Student: The target is thioredoxin from Cytophagales: MEVKPSFQEIIQSETPVLVDFYADWCGPCQAMTPVITDFSSEMGELVKVIKINVDTNPAVASTFNVRGIPTFIVFKNGEAVSRQSGMMPVAALRSMVEPHLVK

The starting nanobody is: QVQLVESGGGSVQAGGSLRLSCAASGRTSSINNMAWFRQAPGKERENVAVIEWRGGSTYYAESVKGRFTISRDNAKNTVYLQMNSLKPEDTAVYYCAALGTSGVISFDRDEYDYWGQGTQVTVSS

The two are predicted to dock like this:
């Protein structure tokens, strides 16, 4: 039986949630690891950062129509408010979340 | 370097309770989120629960939700897993794990940097 938290509960957060959809076989996803680390450190408590493996969480990936990886989706109050696929620098991740930060 | 040591495992009848502890030592300032995983014979290691360093938010596998509680004592650098209403299906080696990457939440074992040696939990019917 699959053992994973309810994704729907996680994305209800008022704090923006950046979701990194990835797979272990995905080279560009692996290259994003240091970028995600730097981004998470920079944002602190302003953003929750969650990594979702699409191979072990196919239902979540399907629900949000994740076709390519890496894909980054920002959720706030249960809604996807920003979406972008492919490798990107910290500045791009920041731009995705910045309009949605809780002041 | 971080060392994680689990304790509290043992044998118990179905419906019973156990409390696992995971003491962290070494360079504990490099530890962020902590988690419990388990591995039953012949199965892959799976996430049971995660506790965030920031804010203390907790996340649980559906199979243990409502029965298990993860908690943390930051002063002791110790994480606990309170396991209630235990079932034979909960029989496994339980592992404590820690993620050094700042702020990232993950349920995938390959994302965790530090691991304990494991403690056996056996639940008999």

Every structure and binding verdict here is a prediction from a modelled interface, not a measurement.

What happens on changing the binder's phenylalanine 107 to alanine, numbering sequentially along the chain? This CDR3 residue rests against target Pro5 and Ile10.

Tutor: Computed binding goes down, with no reliable pose. Alanine is probably too small to cover that hydrophobic patch.

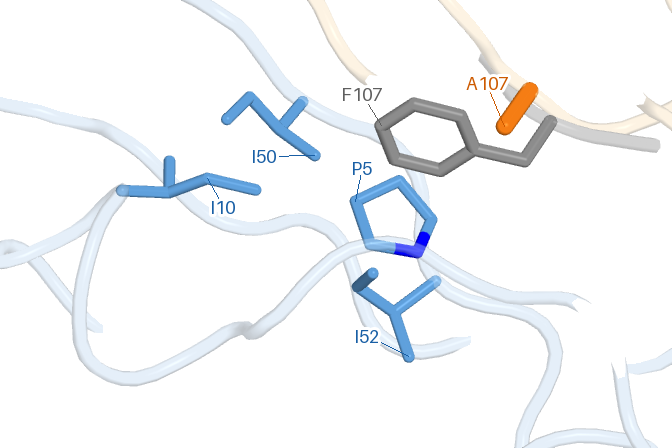
Phenylalanine 107 to alanine, overlaid on the parent's pose, with the old side chain gray, the new one orange, and target Pro5, Ile10, Ile50 and Ile52 blue. The close-ups each come from a single predicted structure, whose polar contacts are dashed; the text goes by what most predictions agree on, which may be fewer bonds.

Student: What about aspartate 110 to asparagine in CDR3? The aspartate sits near target Asp24.

Tutor: This candidate is predicted to bind better and becomes the parent. Asn110 hydrogen-bonds to Asp24, so a repulsion between acids appears to give way to a favorable contact. Binder Glu62 also takes over from Phe107 against target Pro5.

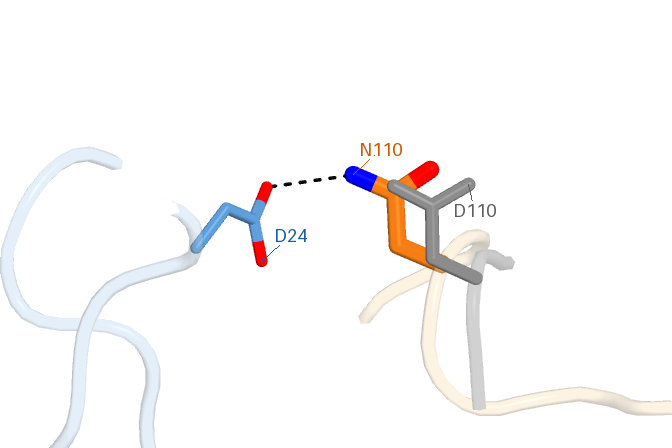
Aspartate 110 to asparagine, beside target Asp24.

Student: And glycine 55 to arginine, where CDR2 just grazes target Glu45?

Tutor: It underperforms in silico. Arg55 hydrogen-bonds to the Glu45 backbone and lies against that residue and target Lys48. Bringing two positive charges together may cost more than these contacts return.

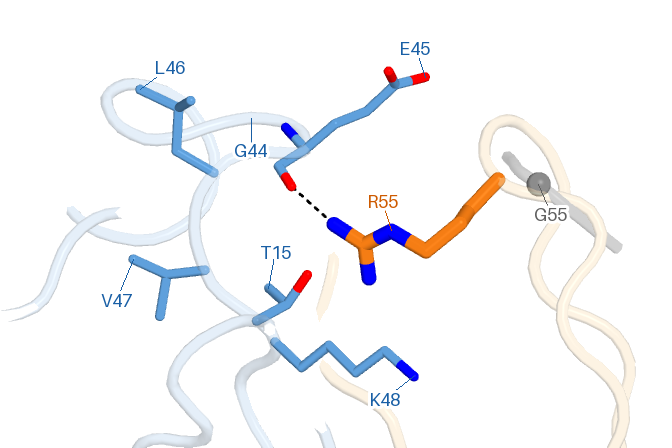
Glycine 55 to arginine, near target Glu45 and Lys48.

Student: Suppose we pair serine 57 to glycine in CDR2 with isoleucine 105 to proline in CDR3. Ser57 brushes target Lys48, while Ile105 touches target Lys48 and Ile50 and makes backbone-to-backbone hydrogen bonds with Val49 and Lys51.

Tutor: Computed binding falls sharply, and no convincing pose emerges. Proline lacks an amide hydrogen and fits strands poorly, so it plausibly breaks that backbone pairing, though this candidate doesn't separate the replacements.

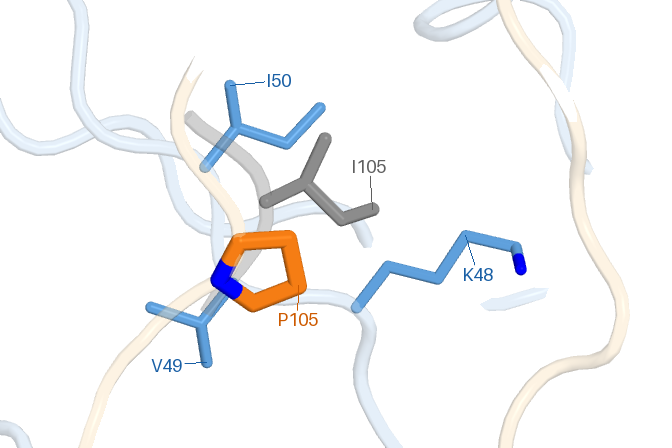
Isoleucine 105 to proline, overlaid on the parent's pose beside target Lys48, Val49 and Ile50.

Student: How about glycine 103 to threonine with phenylalanine 107 to isoleucine, both in CDR3? Gly103 skims target Ser40 and Val49, and Phe107 meets target Ile10.

Tutor: The pair is predicted to bind far worse and can't be placed with confidence. A branched side chain might strain the loop at 103, or losing the ring might loosen packing at 107.

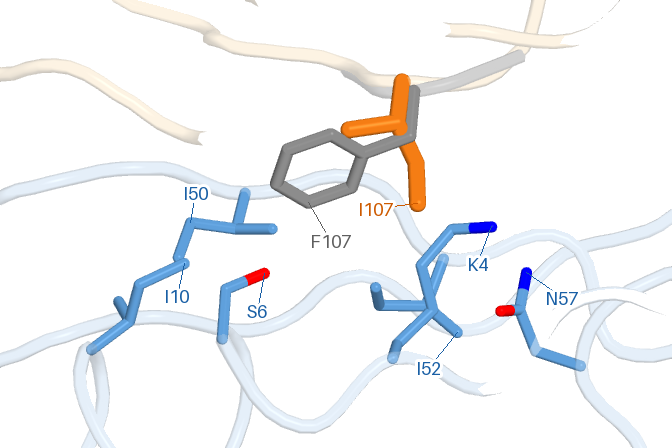
Phenylalanine 107 to isoleucine, overlaid on the parent's pose near target Ile10, Ile50 and Ile52.

Student: What does aspartate 108 to glutamate do? This CDR3 aspartate hydrogen-bonds to target Tyr22 and Asn53, close to the like-charged Asp24.

Tutor: Computed binding is about level, so the parent stays. The longer Glu108 lies against Asn53 and hydrogen-bonds to target Thr56, apparently an even trade.

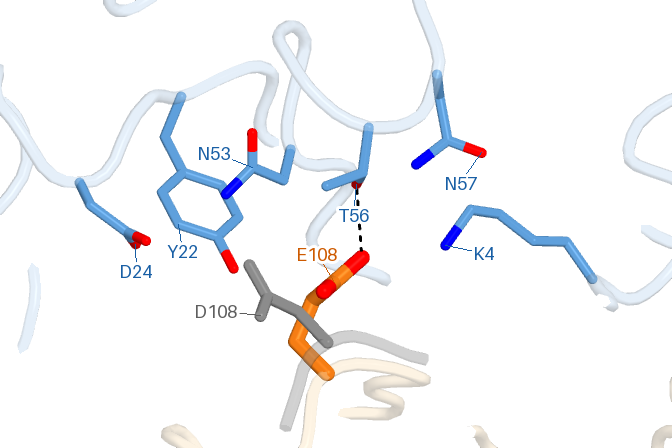
Aspartate 108 to glutamate, among target Tyr22, Asp24, Asn53 and Thr56.

Student: And glutamate 111 to lysine in CDR3? The glutamate touches target Tyr22, sits near Asp24 and forms a salt bridge with Lys51.

Tutor: The modelled interaction gets much weaker. Lys111 still touches Tyr22, but now faces Lys51 with a like charge. Turning attraction into repulsion is the likely cause.

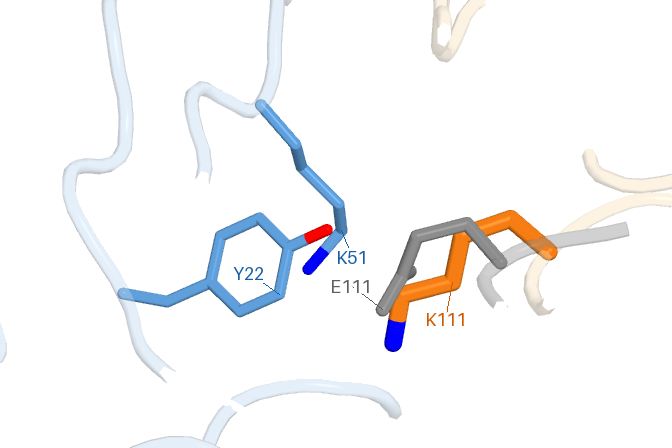
Glutamate 111 to lysine, beside target Tyr22 and Lys51.

Student: In CDR2, Arg54 forms a salt bridge with target Glu45. What follows from arginine 54 to lysine?

Tutor: It performs about the same in silico and isn't kept. Lys54 contacts Glu45 without the bridge, which suggests that a nearby positive charge is enough.

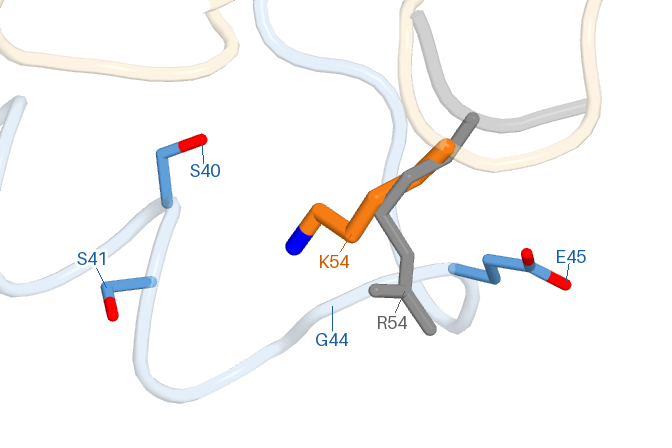
Arginine 54 to lysine, near target Gly44 and Glu45.

Student: What of tyrosine 59 to leucine in CDR2 with valine 104 to leucine in CDR3? Tyr59 leans on target Ile10, and Val104 on target Val49 and Lys51.

Tutor: Predicted binding is far worse, without a dependable pose. Leucine is hydrophobic too, so shape probably matters at one or both sites.

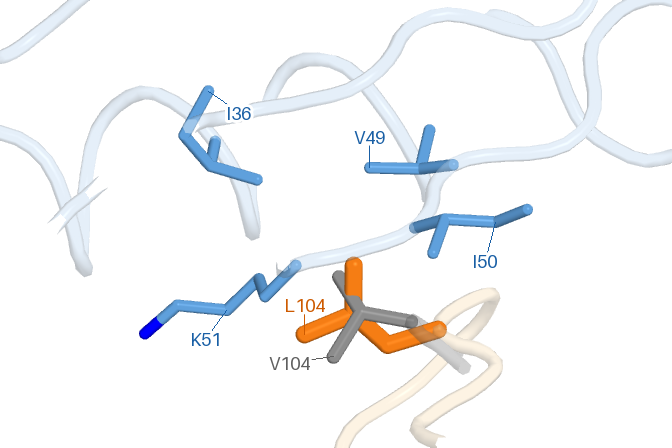
Valine 104 to leucine, with target Ile36, Val49, Ile50 and Lys51.

Student: Take glycine 103 to proline with aspartate 108 to glutamate. Gly103 hardly reaches target Ser40 and Val49, while Asp108 bonds to target Tyr22 and Asn53. How does that fare?

Tutor: It outperforms the parent in silico, and both replacements carry forward. The pose shifts, with Pro103 settling on Ser40 and Glu108 contacting Asn53 and hydrogen-bonding to target Thr56. Binder Glu62 leaves target Pro5, and binder Glu111 leaves Tyr22. Since Glu108 alone changes little, proline seems to make the difference, perhaps by stiffening the loop, though it may need the glutamate alongside.

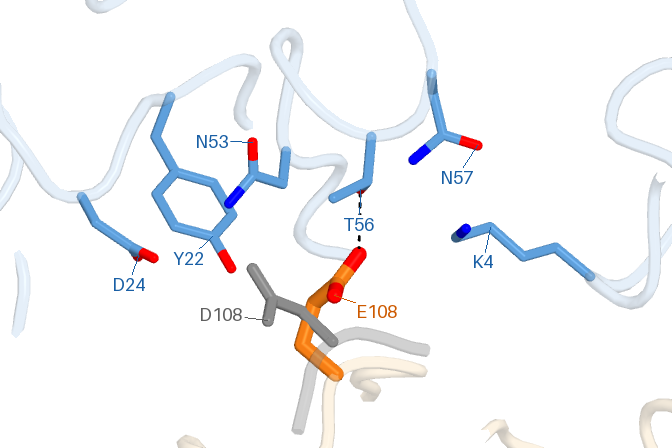
Aspartate 108 to glutamate, near target Tyr22, Asn53 and Thr56.

Student: With Pro103 against target Ser40, what does proline 103 to methionine give?

Tutor: A large drop in computed binding. Met103 scarcely meets Ser40, and packing is lost between binder Ser102 and target Thr37, and between binder Glu108 and target Thr56. Binder Tyr59 and Ile105 gain contacts with target Lys48, but the loop may depend more on proline's compact, rigid ring.

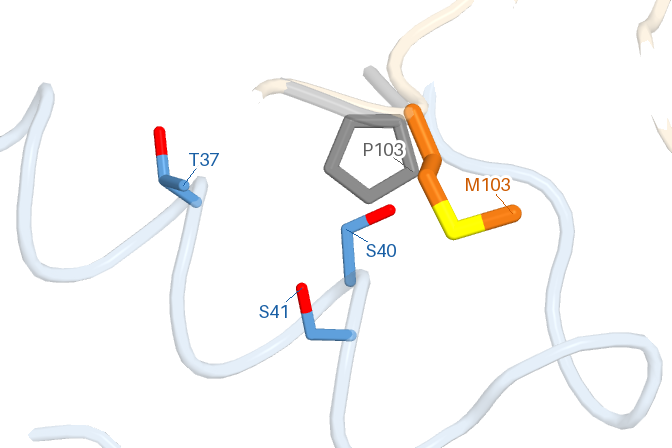
Proline 103 to methionine, beside target Thr37, Ser40 and Ser41.

Student: And serine 102 to histidine with glutamate 108 to asparagine? In CDR3, Ser102 hydrogen-bonds to target Thr37, while Glu108 engages target Asn53 and Thr56.

Tutor: This candidate underperforms badly in silico. His102 touches Thr37 without the hydrogen bond, and Asn108 bonds to target Tyr22 in place of the glutamate's partners. Either loss could be responsible, despite a new backbone hydrogen bond between binder Pro103 and target Ser40.

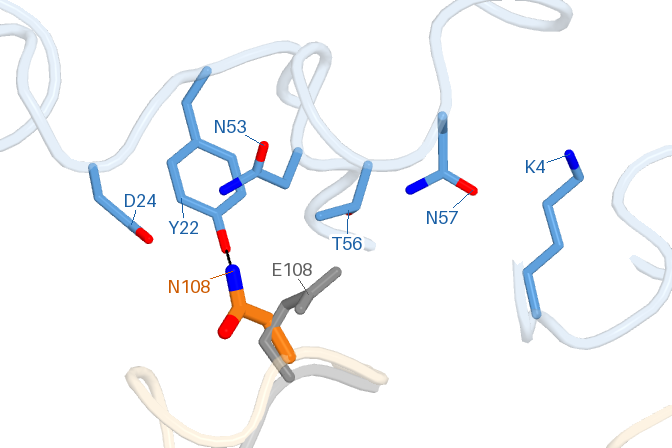
Glutamate 108 to asparagine, among target Tyr22, Asn53 and Thr56.

Student: What about glycine 55 to arginine with serine 106 to valine? Gly55 grazes target Glu45, and Ser106 in CDR3 has no consistent partner.

Tutor: The modelled interaction gets stronger, making this the parent. Val106 rests on target Lys51, while Arg55 bonds to the Glu45 backbone and lies along target Lys48, which loses its salt bridge to binder Glu52. Arg55 alone hurts an earlier parent, so valine, which suits extended strands, is the likelier contributor, but it isn't tested alone.

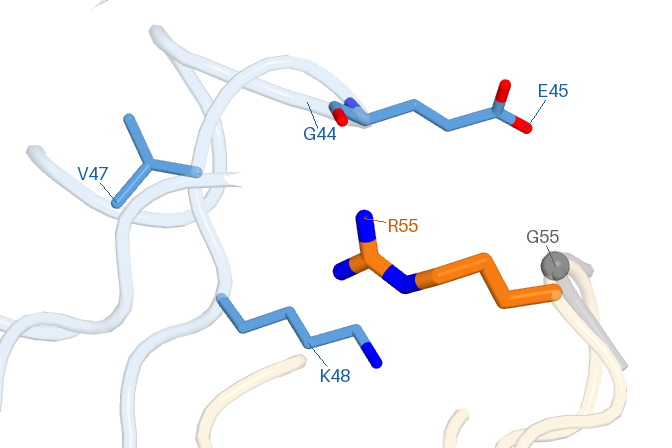
Glycine 55 to arginine, with target Gly44, Glu45, Val47 and Lys48.

Student: How does serine 57 to glycine do by itself? The serine only brushes target Lys48.

Tutor: Predicted binding hardly moves, and the parent stands. Gly57 makes no lasting contact, so the side chain looks dispensable. That also points to Pro105 as the trouble in the earlier pairing.

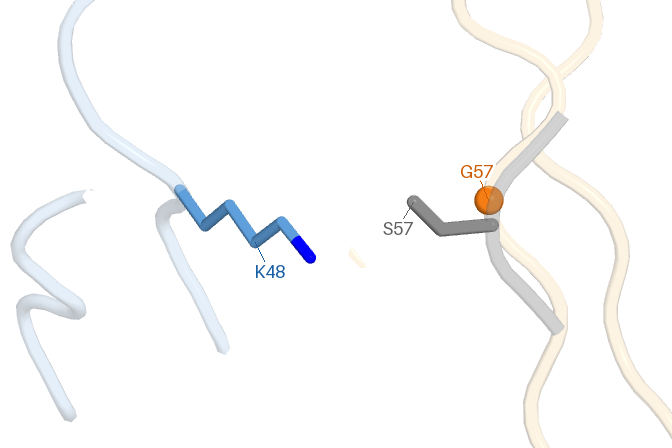
Serine 57 to glycine, beside target Lys48.

Student: And serine 57 to glycine together with threonine 101 to glycine? Ser57 skims target Lys48, as Thr101 in CDR3 skims target Thr37.

Tutor: Computed binding holds about steady, and neither is adopted. Gly57 has no regular partner and Gly101 still only grazes Thr37, so there is presumably little to lose.

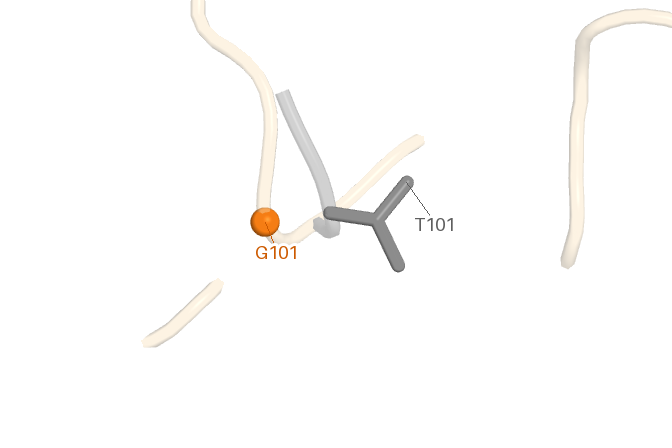
Threonine 101 to glycine, with no target residue close enough to draw.

Student: What comes of proline 103 to leucine with glutamate 108 to tyrosine? The proline sits on target Ser40, and the glutamate on target Asn53 and Thr56.

Tutor: The candidate is predicted to bind much worse and has no trustworthy pose. Both replacements add bulk, so either might crowd the interface.

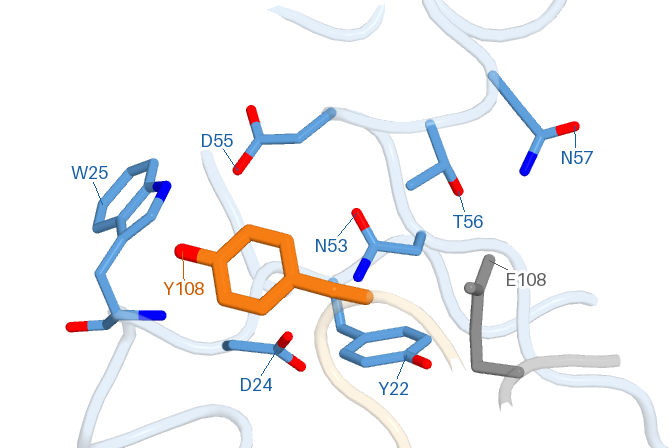
Glutamate 108 to tyrosine, overlaid on the parent's pose near target Tyr22, Asn53 and Thr56.

Student: And serine 102 to aspartate? The serine both nestles against target Thr37 and hydrogen-bonds to it.

Tutor: Computed binding goes down steeply. Asp102 keeps the bond but not the packing, and binder Val104 loses target Ile36. Meanwhile binder Tyr59 gains target Pro5, and binder Pro103 a backbone hydrogen bond with target Ser40. These contacts don't fully explain so large a drop; partly burying a charge may contribute.

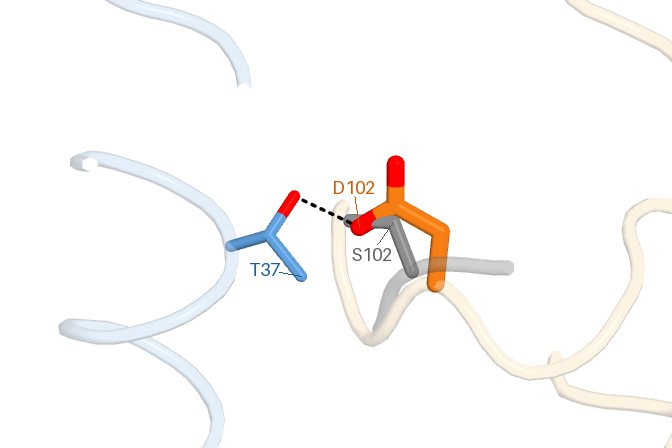
Serine 102 to aspartate, beside target Thr37.

Student: Which design is best overall?

Tutor: The one carrying glycine 55 to arginine, glycine 103 to proline, serine 106 to valine, aspartate 108 to glutamate and aspartate 110 to asparagine. It has a confidently modelled interface and is predicted to bind far better than the start.

Its sequence is: QVQLVESGGGSVQAGGSLRLSCAASGRTSSINNMAWFRQAPGKERENVAVIEWRRGSTYYAESVKGRFTISRDNAKNTVYLQMNSLKPEDTAVYYCAALGTSPVIVFERNEYDYWGQGTQVTVSS

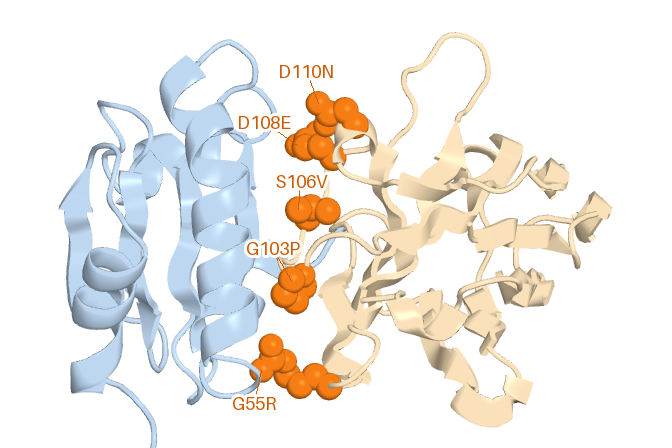
The whole final complex, with the target pale blue, the binder pale orange and side chains that differ from the start as orange spheres.

Student: So what does this target want from a binder?

Tutor: The predictions favor a CDR3 that pairs with the target's strand, through the backbone of binder Ile105 against target Val49 and Lys51. Hydrophobic side chains surround that pairing: Val104 on target Ile36 and the strand, Val106 on target Lys51, and the ring of Phe107 on target Ile10, Ile50 and Ile52. Against the helix bearing target Thr37 and Ser40, they favor a small, neutral hydrogen-bonding residue at binder position 102 and proline at 103.

Around this core, they favor complementary polar groups on the binder: an acid at 111 for target Lys51, neutral asparagine at 110, and glutamate at 108 reaching target Thr56. In the best model, binder Arg54 and Lys65 also bridge to target Glu45 and Glu9, and binder Tyr59 covers target Ile10. Binder positions 57 and 101 tolerate glycine.

The predictions argue against alanine at 107, lysine at 111, aspartate at 102, methionine at 103, and Arg55 as a lone change. Paired replacements also warn, less directly, against proline at 105 and other bulky or branched side chains at 103.